# Fitting a minibinder to a Sutterella Crp-type protein

The target is a protein from Sutterella containing a Crp-type helix-turn-helix domain, a fold commonly associated with DNA binding. Its binding site is mostly helical, with leucine, isoleucine and methionine side chains lying among arginines and short stretches of loop.

Target sequence, possibly one domain of the protein: MEGMLLNDLLPVDMRLARIIDTLFRARGESLSERLKPVPVPVTVLQLAEMVHADRAFLSRILSKWREAECFERKGRRLLFSRAIFDICLCLEGRERLVRAPHP

The starting design, an 83-residue minibinder, met this site with its second and third helices and the loop between them.

Starting sequence: GEEEEEEEEYILLEFVKSTVSKRLKKNGVSEKQIKKVLNMITPTFFLFVRFLKEHPHDFSSDIENFFLLFSEMSEDIIEQIKQ

Co-folded model of the target and the binder:
Amino acid sequence: MEGMLLNDLLPVDMRLARIIDTLFRARGESLSERLKPVPVPVTVLQLAEMVHADRAFLSRILSKWREAECFERKGRRLLFSRAIFDICLCLEGRERLVRAPHP
Amino acid sequence: GEEEEEEEEYILLEFVKSTVSKRLKKNGVSEKQIKKVLNMITPTFFLFVRFLKEHPHDFSSDIENFFLLFSEMSEDIIEQIKQ
């Protein structure tokens, strides 16, 4: 019960999106409609640690984002677009996470 | 020195935790849920600060971005509760 309440309050994918946005802002940049490399060298493992999720769970989120064309890996660089927030808000999670997005 | 920077980091962490706690409590988040959020903040804060120190730049800008991160997360939580 309590574990489900934490996930309902602050889902891992939303935490990840906020961390990534903050990494861009920390270097005077911002996410855009195009894929942009994170301006600091960050690994998938470091991102997983920051959002308190195991690496496999984070990789699953990133795979969904790649399928939606808002994440890509090129070498050691991780690239993201602003659309990661659209996915987090528009996902009708199988975990019954309810959102009310307006286009 | 280094001890003064660590002290400043702990002062900032406590300020962030207090601000987040007050905002969530004002918006009806239970004490149990607030405690879970605050428990998440501490390790995220140190990982984030440590990571950014490895890529040095203006530290006061990093402090502002850290504060914004948790302020934005607090608003996300509040929005989900109001559904």

In each round, a script mutated the current lead, and a variant took over only if it was predicted to bind better. All structures and binding changes here were computed, not measured.

## The middle of helix 2

Round 1 tried F48Q. The binder's Phe48 had rested against the target's Thr22 and Leu23. Compared with the starting design, the mutation was computed to be negative for binding. The variant could not be placed reliably, so its contacts are unknown. A long, polar glutamine may have suited this largely nonpolar spot poorly.

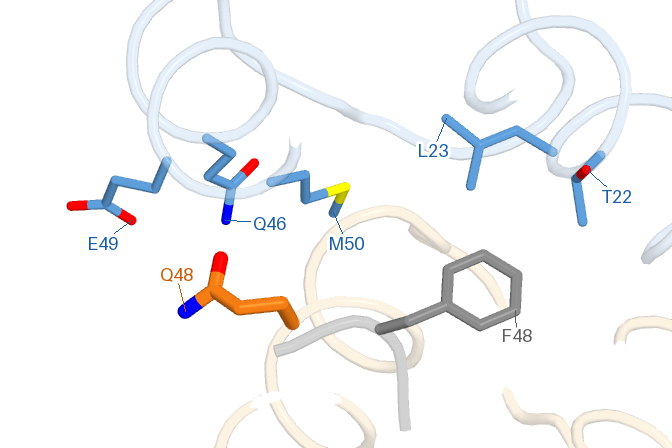
F48Q overlaid on the earlier pose near target Thr22, Leu23 and Met50, with the old side chain gray, the new one orange and target residues blue. Dashes in these pictures mark polar contacts in a single prediction; the description keeps to bonds found in a majority of the models.

Round 2 made L47E, replacing a leucine that lay against the target's Glu49 and Met50. This variant was predicted to bind less avidly than the current lead. Its pose was also uncertain, but a negative charge beside the target's Glu49 is a plausible cause.

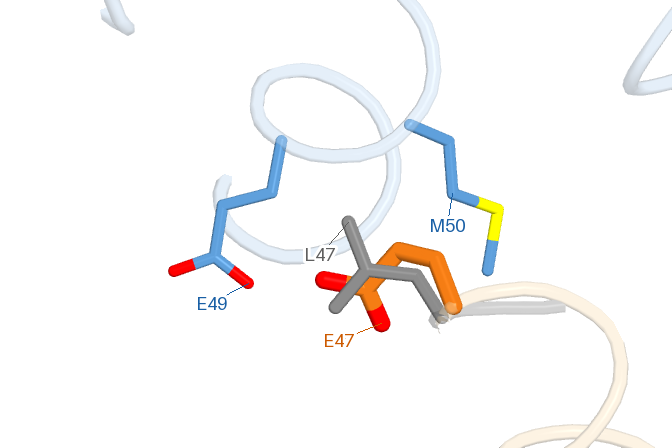
L47E overlaid on the earlier pose, with target Glu49 and Met50.

## Helix 3 and the edges of the site

In round 3, N65V changed an asparagine that touched the target's Arg25. The variant was expected to bind about equally well. Valine settled against the target's Thr22 and Ala26 instead, while the binder's Met40 lost contact with target Arg15. The exchanges may simply have balanced out.

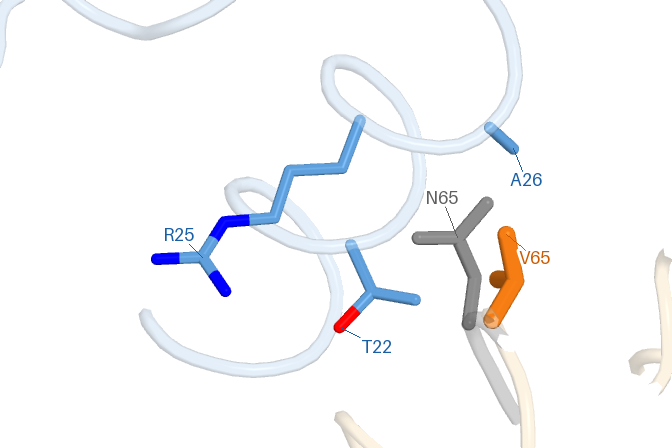
N65V with target Thr22, Arg25 and Ala26.

Round 4 paired K36R with L68R. The binder's Lys36 had leaned on target Glu2, and its Leu68 had grazed target Arg25. Carrying both, the binder was no different in predicted strength from the current lead. Arg36 only brushed the target's Leu5 and Leu6, and Arg68 lay against target Arg25, where repulsion may have offset the closer fit.

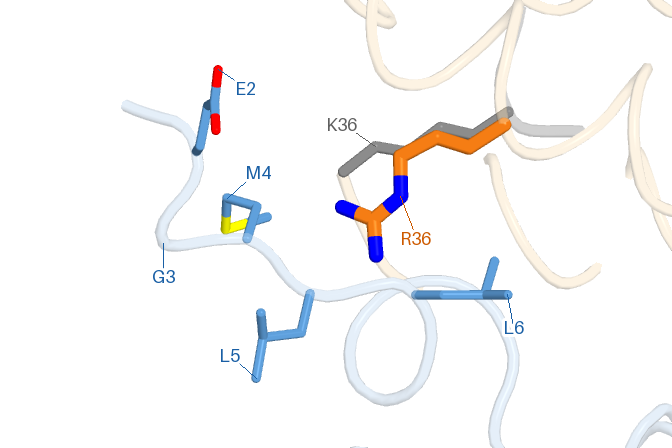
K36R with target Glu2, Leu5 and Leu6.

Round 5 combined E72D and D76N. The binder's Glu72 had formed salt bridges with target Arg18 and Arg25, despite sitting near target Asp21. Its Asp76 had also paired with Arg18 and touched target Met14. Against the target, this form was predicted to perform worse than the current lead. No dependable pose emerged. Shortening one acid and neutralizing the other may have weakened the hold on the arginines, though neither was tested alone.

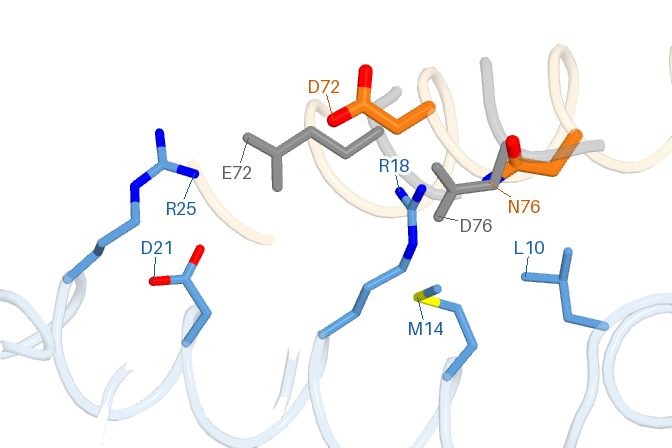
E72D and D76N with target Met14, Arg18, Asp21 and Arg25.

Round 6 introduced Q80K, at a glutamine that skimmed the target's Asp8, Leu9 and Pro11. The computed effect was positive for binding, and the variant became the current lead. Lysine lay against target Leu9, suggesting that its hydrocarbon stem was useful. The gain came even though the binder's His57 lost a hydrogen bond to target Arg27 and its Glu72 lost the bridge to target Arg18.

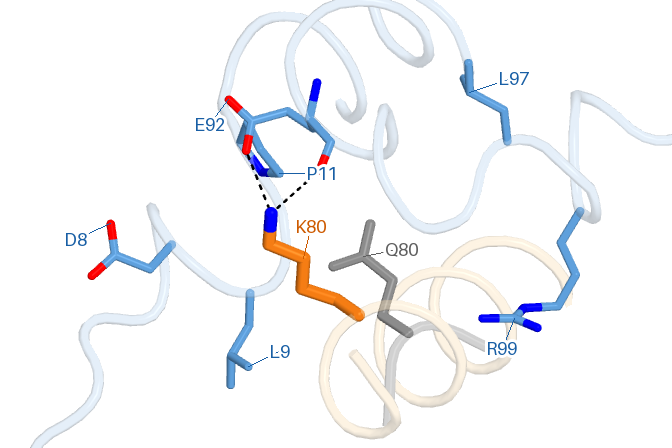
Q80K with target Asp8, Leu9 and Pro11.

## Around the target's Met50

Round 7 brought F48I and F51L together. The binder's Phe48 had contacted target Thr22 and Leu23, while its Phe51 spread across target Leu23, Val40, Pro41, Val42, Gln46 and Met50. The variant was predicted to bind more avidly than the current lead, and both mutations were kept.

Ile48 now met the target's Ile19 and Met50, and Leu51 retained Leu23, Val40, Val42 and Met50. The binder's Glu72 regained its bridge to target Arg18, while its Asp62 lost one to target Arg27. Smaller side chains may have let the helix seat more comfortably, but the credit belongs to the pair.

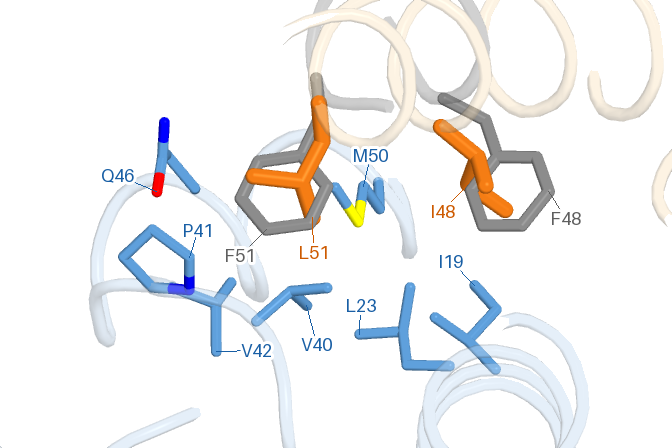
F48I and F51L with target Ile19, Leu23, Val40, Val42 and Met50.

Round 8 tested L47R and L51S. The binder's Leu47 had covered target Glu49 and Met50, and its Leu51 had occupied the hydrophobic patch around target Leu23 and Val40. The variant was expected to bind far worse, and its position on the target was unresolved. Serine would leave that patch poorly covered and arginine might crowd Met50, so either could have been responsible.

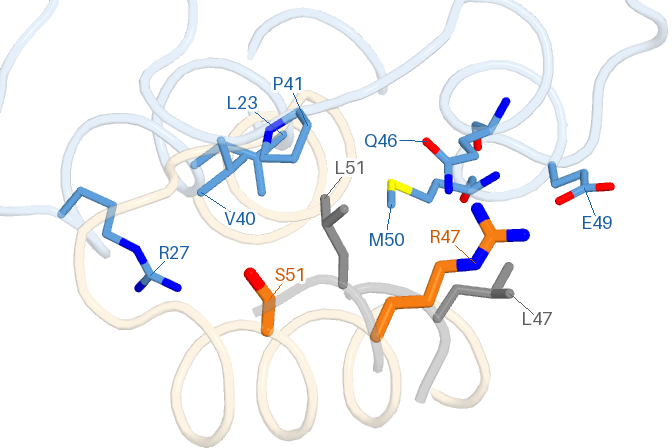
L47R and L51S overlaid on the earlier pose, with target Leu23, Val40, Glu49 and Met50.

Round 9 made I48T, where isoleucine had touched the target's Ile19 and Met50. With threonine, the binder was modelled as stronger than the current lead, which it replaced. Thr48 kept only Met50, and the binder's Met73 also let go of target Ile19. Those losses do not explain the gain. Alongside the glutamine result, it suggests that this position accepted some polarity in a short, branched side chain.

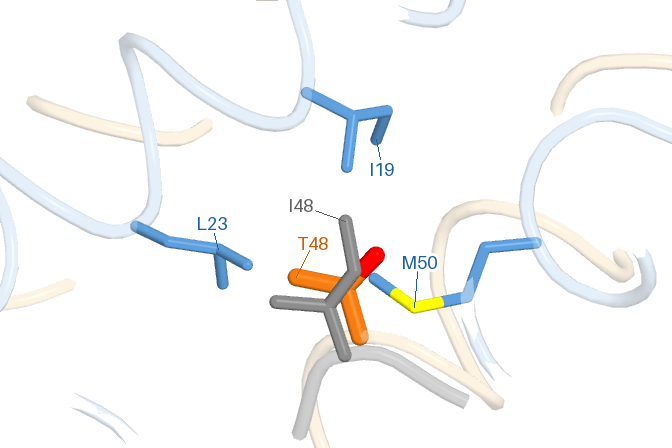
I48T with target Ile19, Leu23 and Met50.

In round 10, L47A trimmed the leucine facing the target's Glu49 and Met50. This form was predicted to outperform the current lead and was carried forward. Alanine still reached both residues, and the binder's Thr44 now rested on target Met50, although hydrogen bonds to target His52 and Arg27 disappeared. A methyl group may have been all this spot needed, letting the helix settle closer.

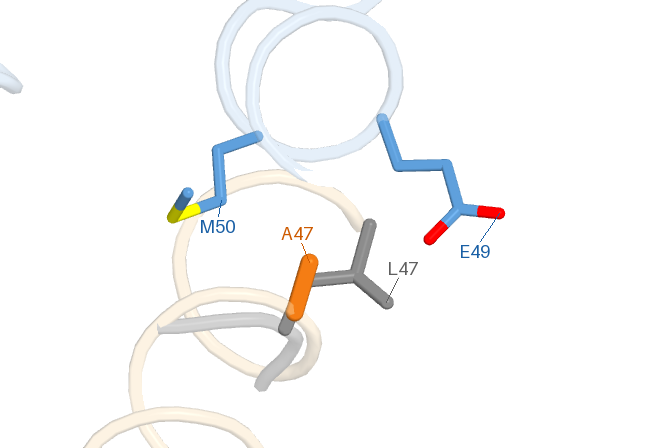
L47A with target Glu49 and Met50.

Round 11 combined T44S, V49A and S61K. The binder's Thr44 had touched target Met50 and hydrogen-bonded to its backbone, whereas Val49 and Ser61 had no consistent partner on the target. Together, the mutations were computed to be positive for binding, and all three entered the current lead. Ser44 preserved the hydrogen bond but gave up the packing, and Ala49 and Lys61 stayed unengaged. The contacts leave this gain unexplained.

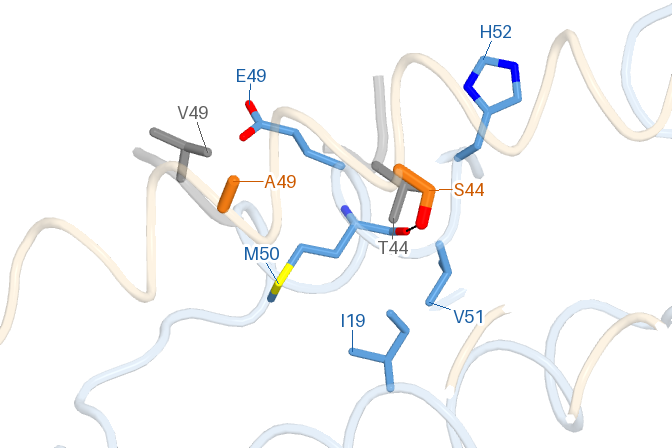
T44S and V49A with target Glu49, Met50 and His52.

## Across both contact helices

Round 12 tried M40L, M73I and I77V. The binder's Met40 had contacted target Leu6, Arg15 and His52. Its Met73 reached target Leu10, Arg15 and Arg18, and its Ile77 met target Leu9 and Leu10. The variant was predicted to bind far less avidly than the current lead. Leu40 and Val77 kept the same partners, but Ile73 held only Leu10. Losing methionine's reach at position 73 is a reasonable suspect, though it was not isolated.

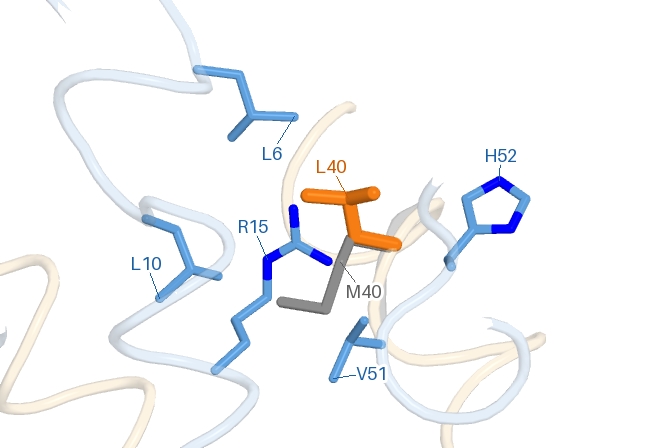
M40L with target Leu6, Arg15 and His52.

Round 13 joined L51F, H57I and N65V. The binder's Leu51 sat in the patch around target Leu23 and Val40, His57 had no lasting contact, and Asn65 touched target Arg25. The variant was expected to bind far worse. Phe51 added target Gln46, Ile57 met target Ala26 and Arg27, and Val65 moved to target Thr22 and Ala26, which the binder's Leu52 no longer touched. N65V had been neutral in an earlier design, so suspicion falls on the ring's bulk, the loop mutation or the combination.

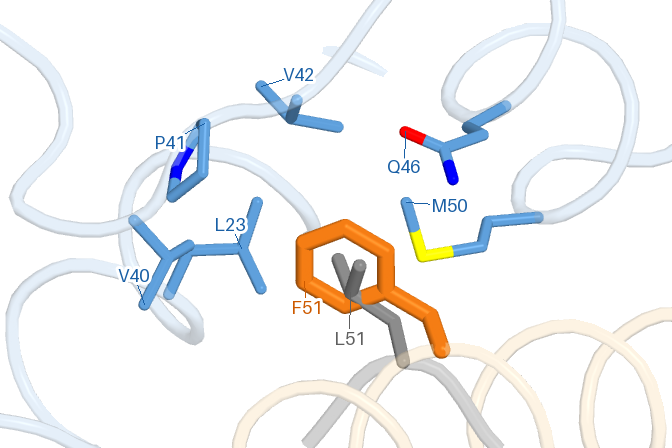
L51F with target Leu23, Val40, Val42, Gln46 and Met50.

Round 14 made A47G, L69F and K80R. The binder's Ala47 had met target Glu49 and Met50, its Leu69 target Arg18 and Ile19, and its Lys80 target Leu9. With these mutations, the binder was modelled as much weaker than the current lead.

Gly47 scarcely reached Met50, Phe69 added target Thr22, and Arg80 touched target Pro11 and hydrogen-bonded to the backbone of Asp8 and Leu9. Other polar contacts appeared at target Arg25 and Arg27, while the binder's Leu68 and Met73 lost some packing. Glycine may have loosened the helix, or phenylalanine may have crowded its neighbors, outweighing the new bonds.

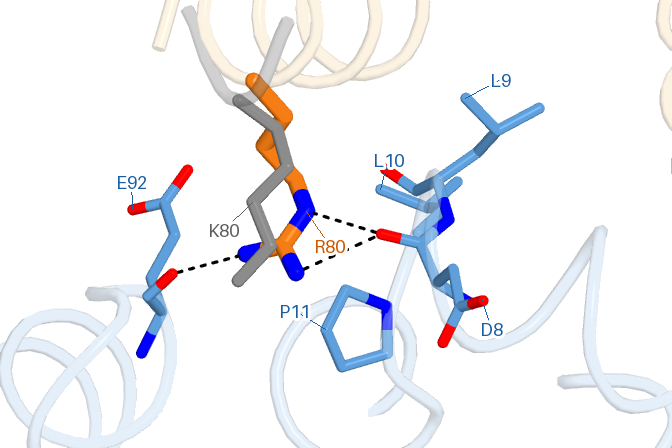
K80R with target Asp8, Leu9 and Pro11.

## The loop and outer positions

Round 15 tested I81L, at an isoleucine resting on the target's Leu9. This form was predicted to perform on a par with the current lead. Leucine made the same contact, so the branching pattern seemed to matter little here.

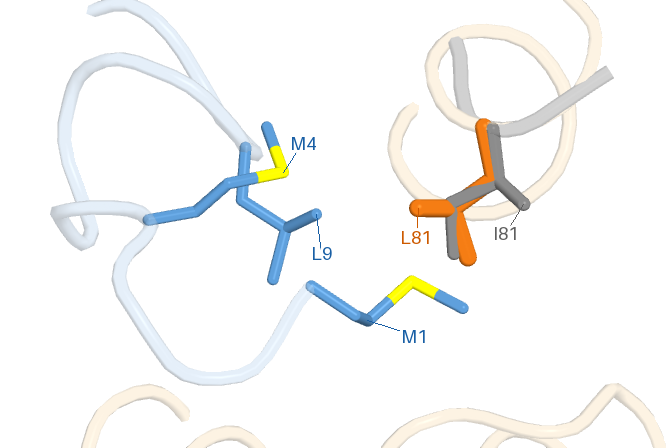
I81L with target Met1, Met4 and Leu9.

Round 16 tried H57I alone, changing the loop histidine that lacked a regular target partner. The computed effect was negative for binding. Ile57 lay against target Arg27, the binder's His55 gained a backbone hydrogen bond to that arginine, and its Asn65 reached target Ala26. Its Glu72 lost the bridge to target Arg18, but a predicted gain had accompanied that loss in round 6, so the contacts offer no clear explanation.

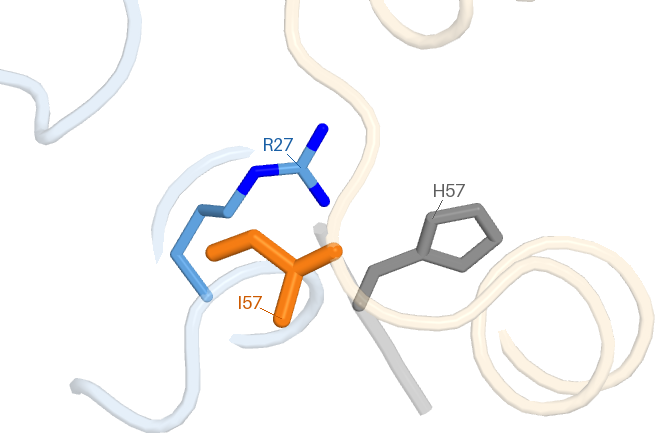
H57I with target Arg27.

Round 17 combined N65D, E72H and E79R. The binder's Asn65 had touched target Arg25, its Glu72 had bridged target Arg18 and Arg25, and its Glu79 had grazed target Arg96. The variant was predicted to bind about as well as the current lead. His72 rested on Arg18 without the salt bridges, Asp65 and Arg79 made only glancing contacts, and the binder's Lys61 hydrogen-bonded to the backbone of target Arg25. That bond, or the removal of an acid near target Asp21, may have compensated.

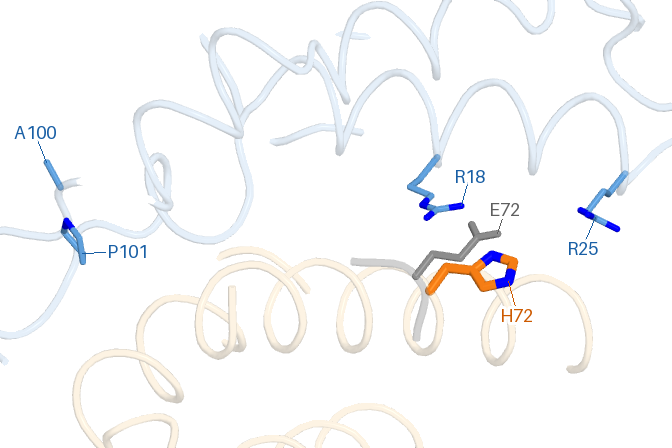
E72H with target Arg18 and Arg25.

Round 18 made E2K in the binder's first helix, at a glutamate with no persistent target contact. The variant was expected to bind about equally well. Lys2 also stayed clear of the target, which likely explains the flat result, although the bridge from binder Glu72 to target Arg18 dropped out.

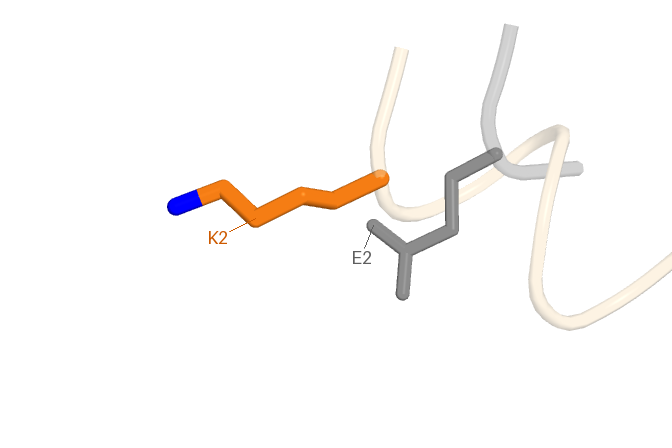
E2K, with no target residue close enough to be drawn.

## What this target wants

The best design came from round 11 and carried T44S, L47A, F48T, V49A, F51L, S61K and Q80K. It was predicted to bind far better than the starting design, with a confidently modelled interface.

Final sequence: GEEEEEEEEYILLEFVKSTVSKRLKKNGVSEKQIKKVLNMITPSFFATARLLKEHPHDFSKDIENFFLLFSEMSEDIIEKIKQ

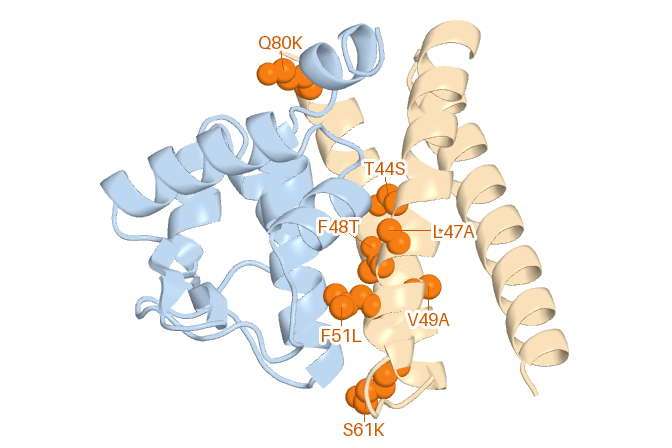
The final complex, with the target pale blue, the binder pale orange and side chains that differ from the start as orange spheres.

On the binder's helix 2, the predictions favor compact side chains around the target's Met50: a hydroxyl at 44 to bond with its backbone, alanine at 47, threonine at 48 and leucine at 51. On helix 3, they favor lysine at 80 and either isoleucine or leucine at 81 against target Leu9. They also support keeping the binder's Met40, Leu69, Met73 and Ile77, though these were changed only in groups. Binder Glu72 and Asp76 complement the target's Arg18, but the acid at 72 appeared replaceable in one combination.

The predictions argue against glutamate at binder position 47, glutamine at 48 and isoleucine at 57. Arginine or glycine at 47, serine or a restored phenylalanine at 51, and the E72D and D76N pair also deserve caution, on evidence from combined mutations. Overall, the modelled target favored a close fit from modest side chains, and extra contacts alone were a poor guide.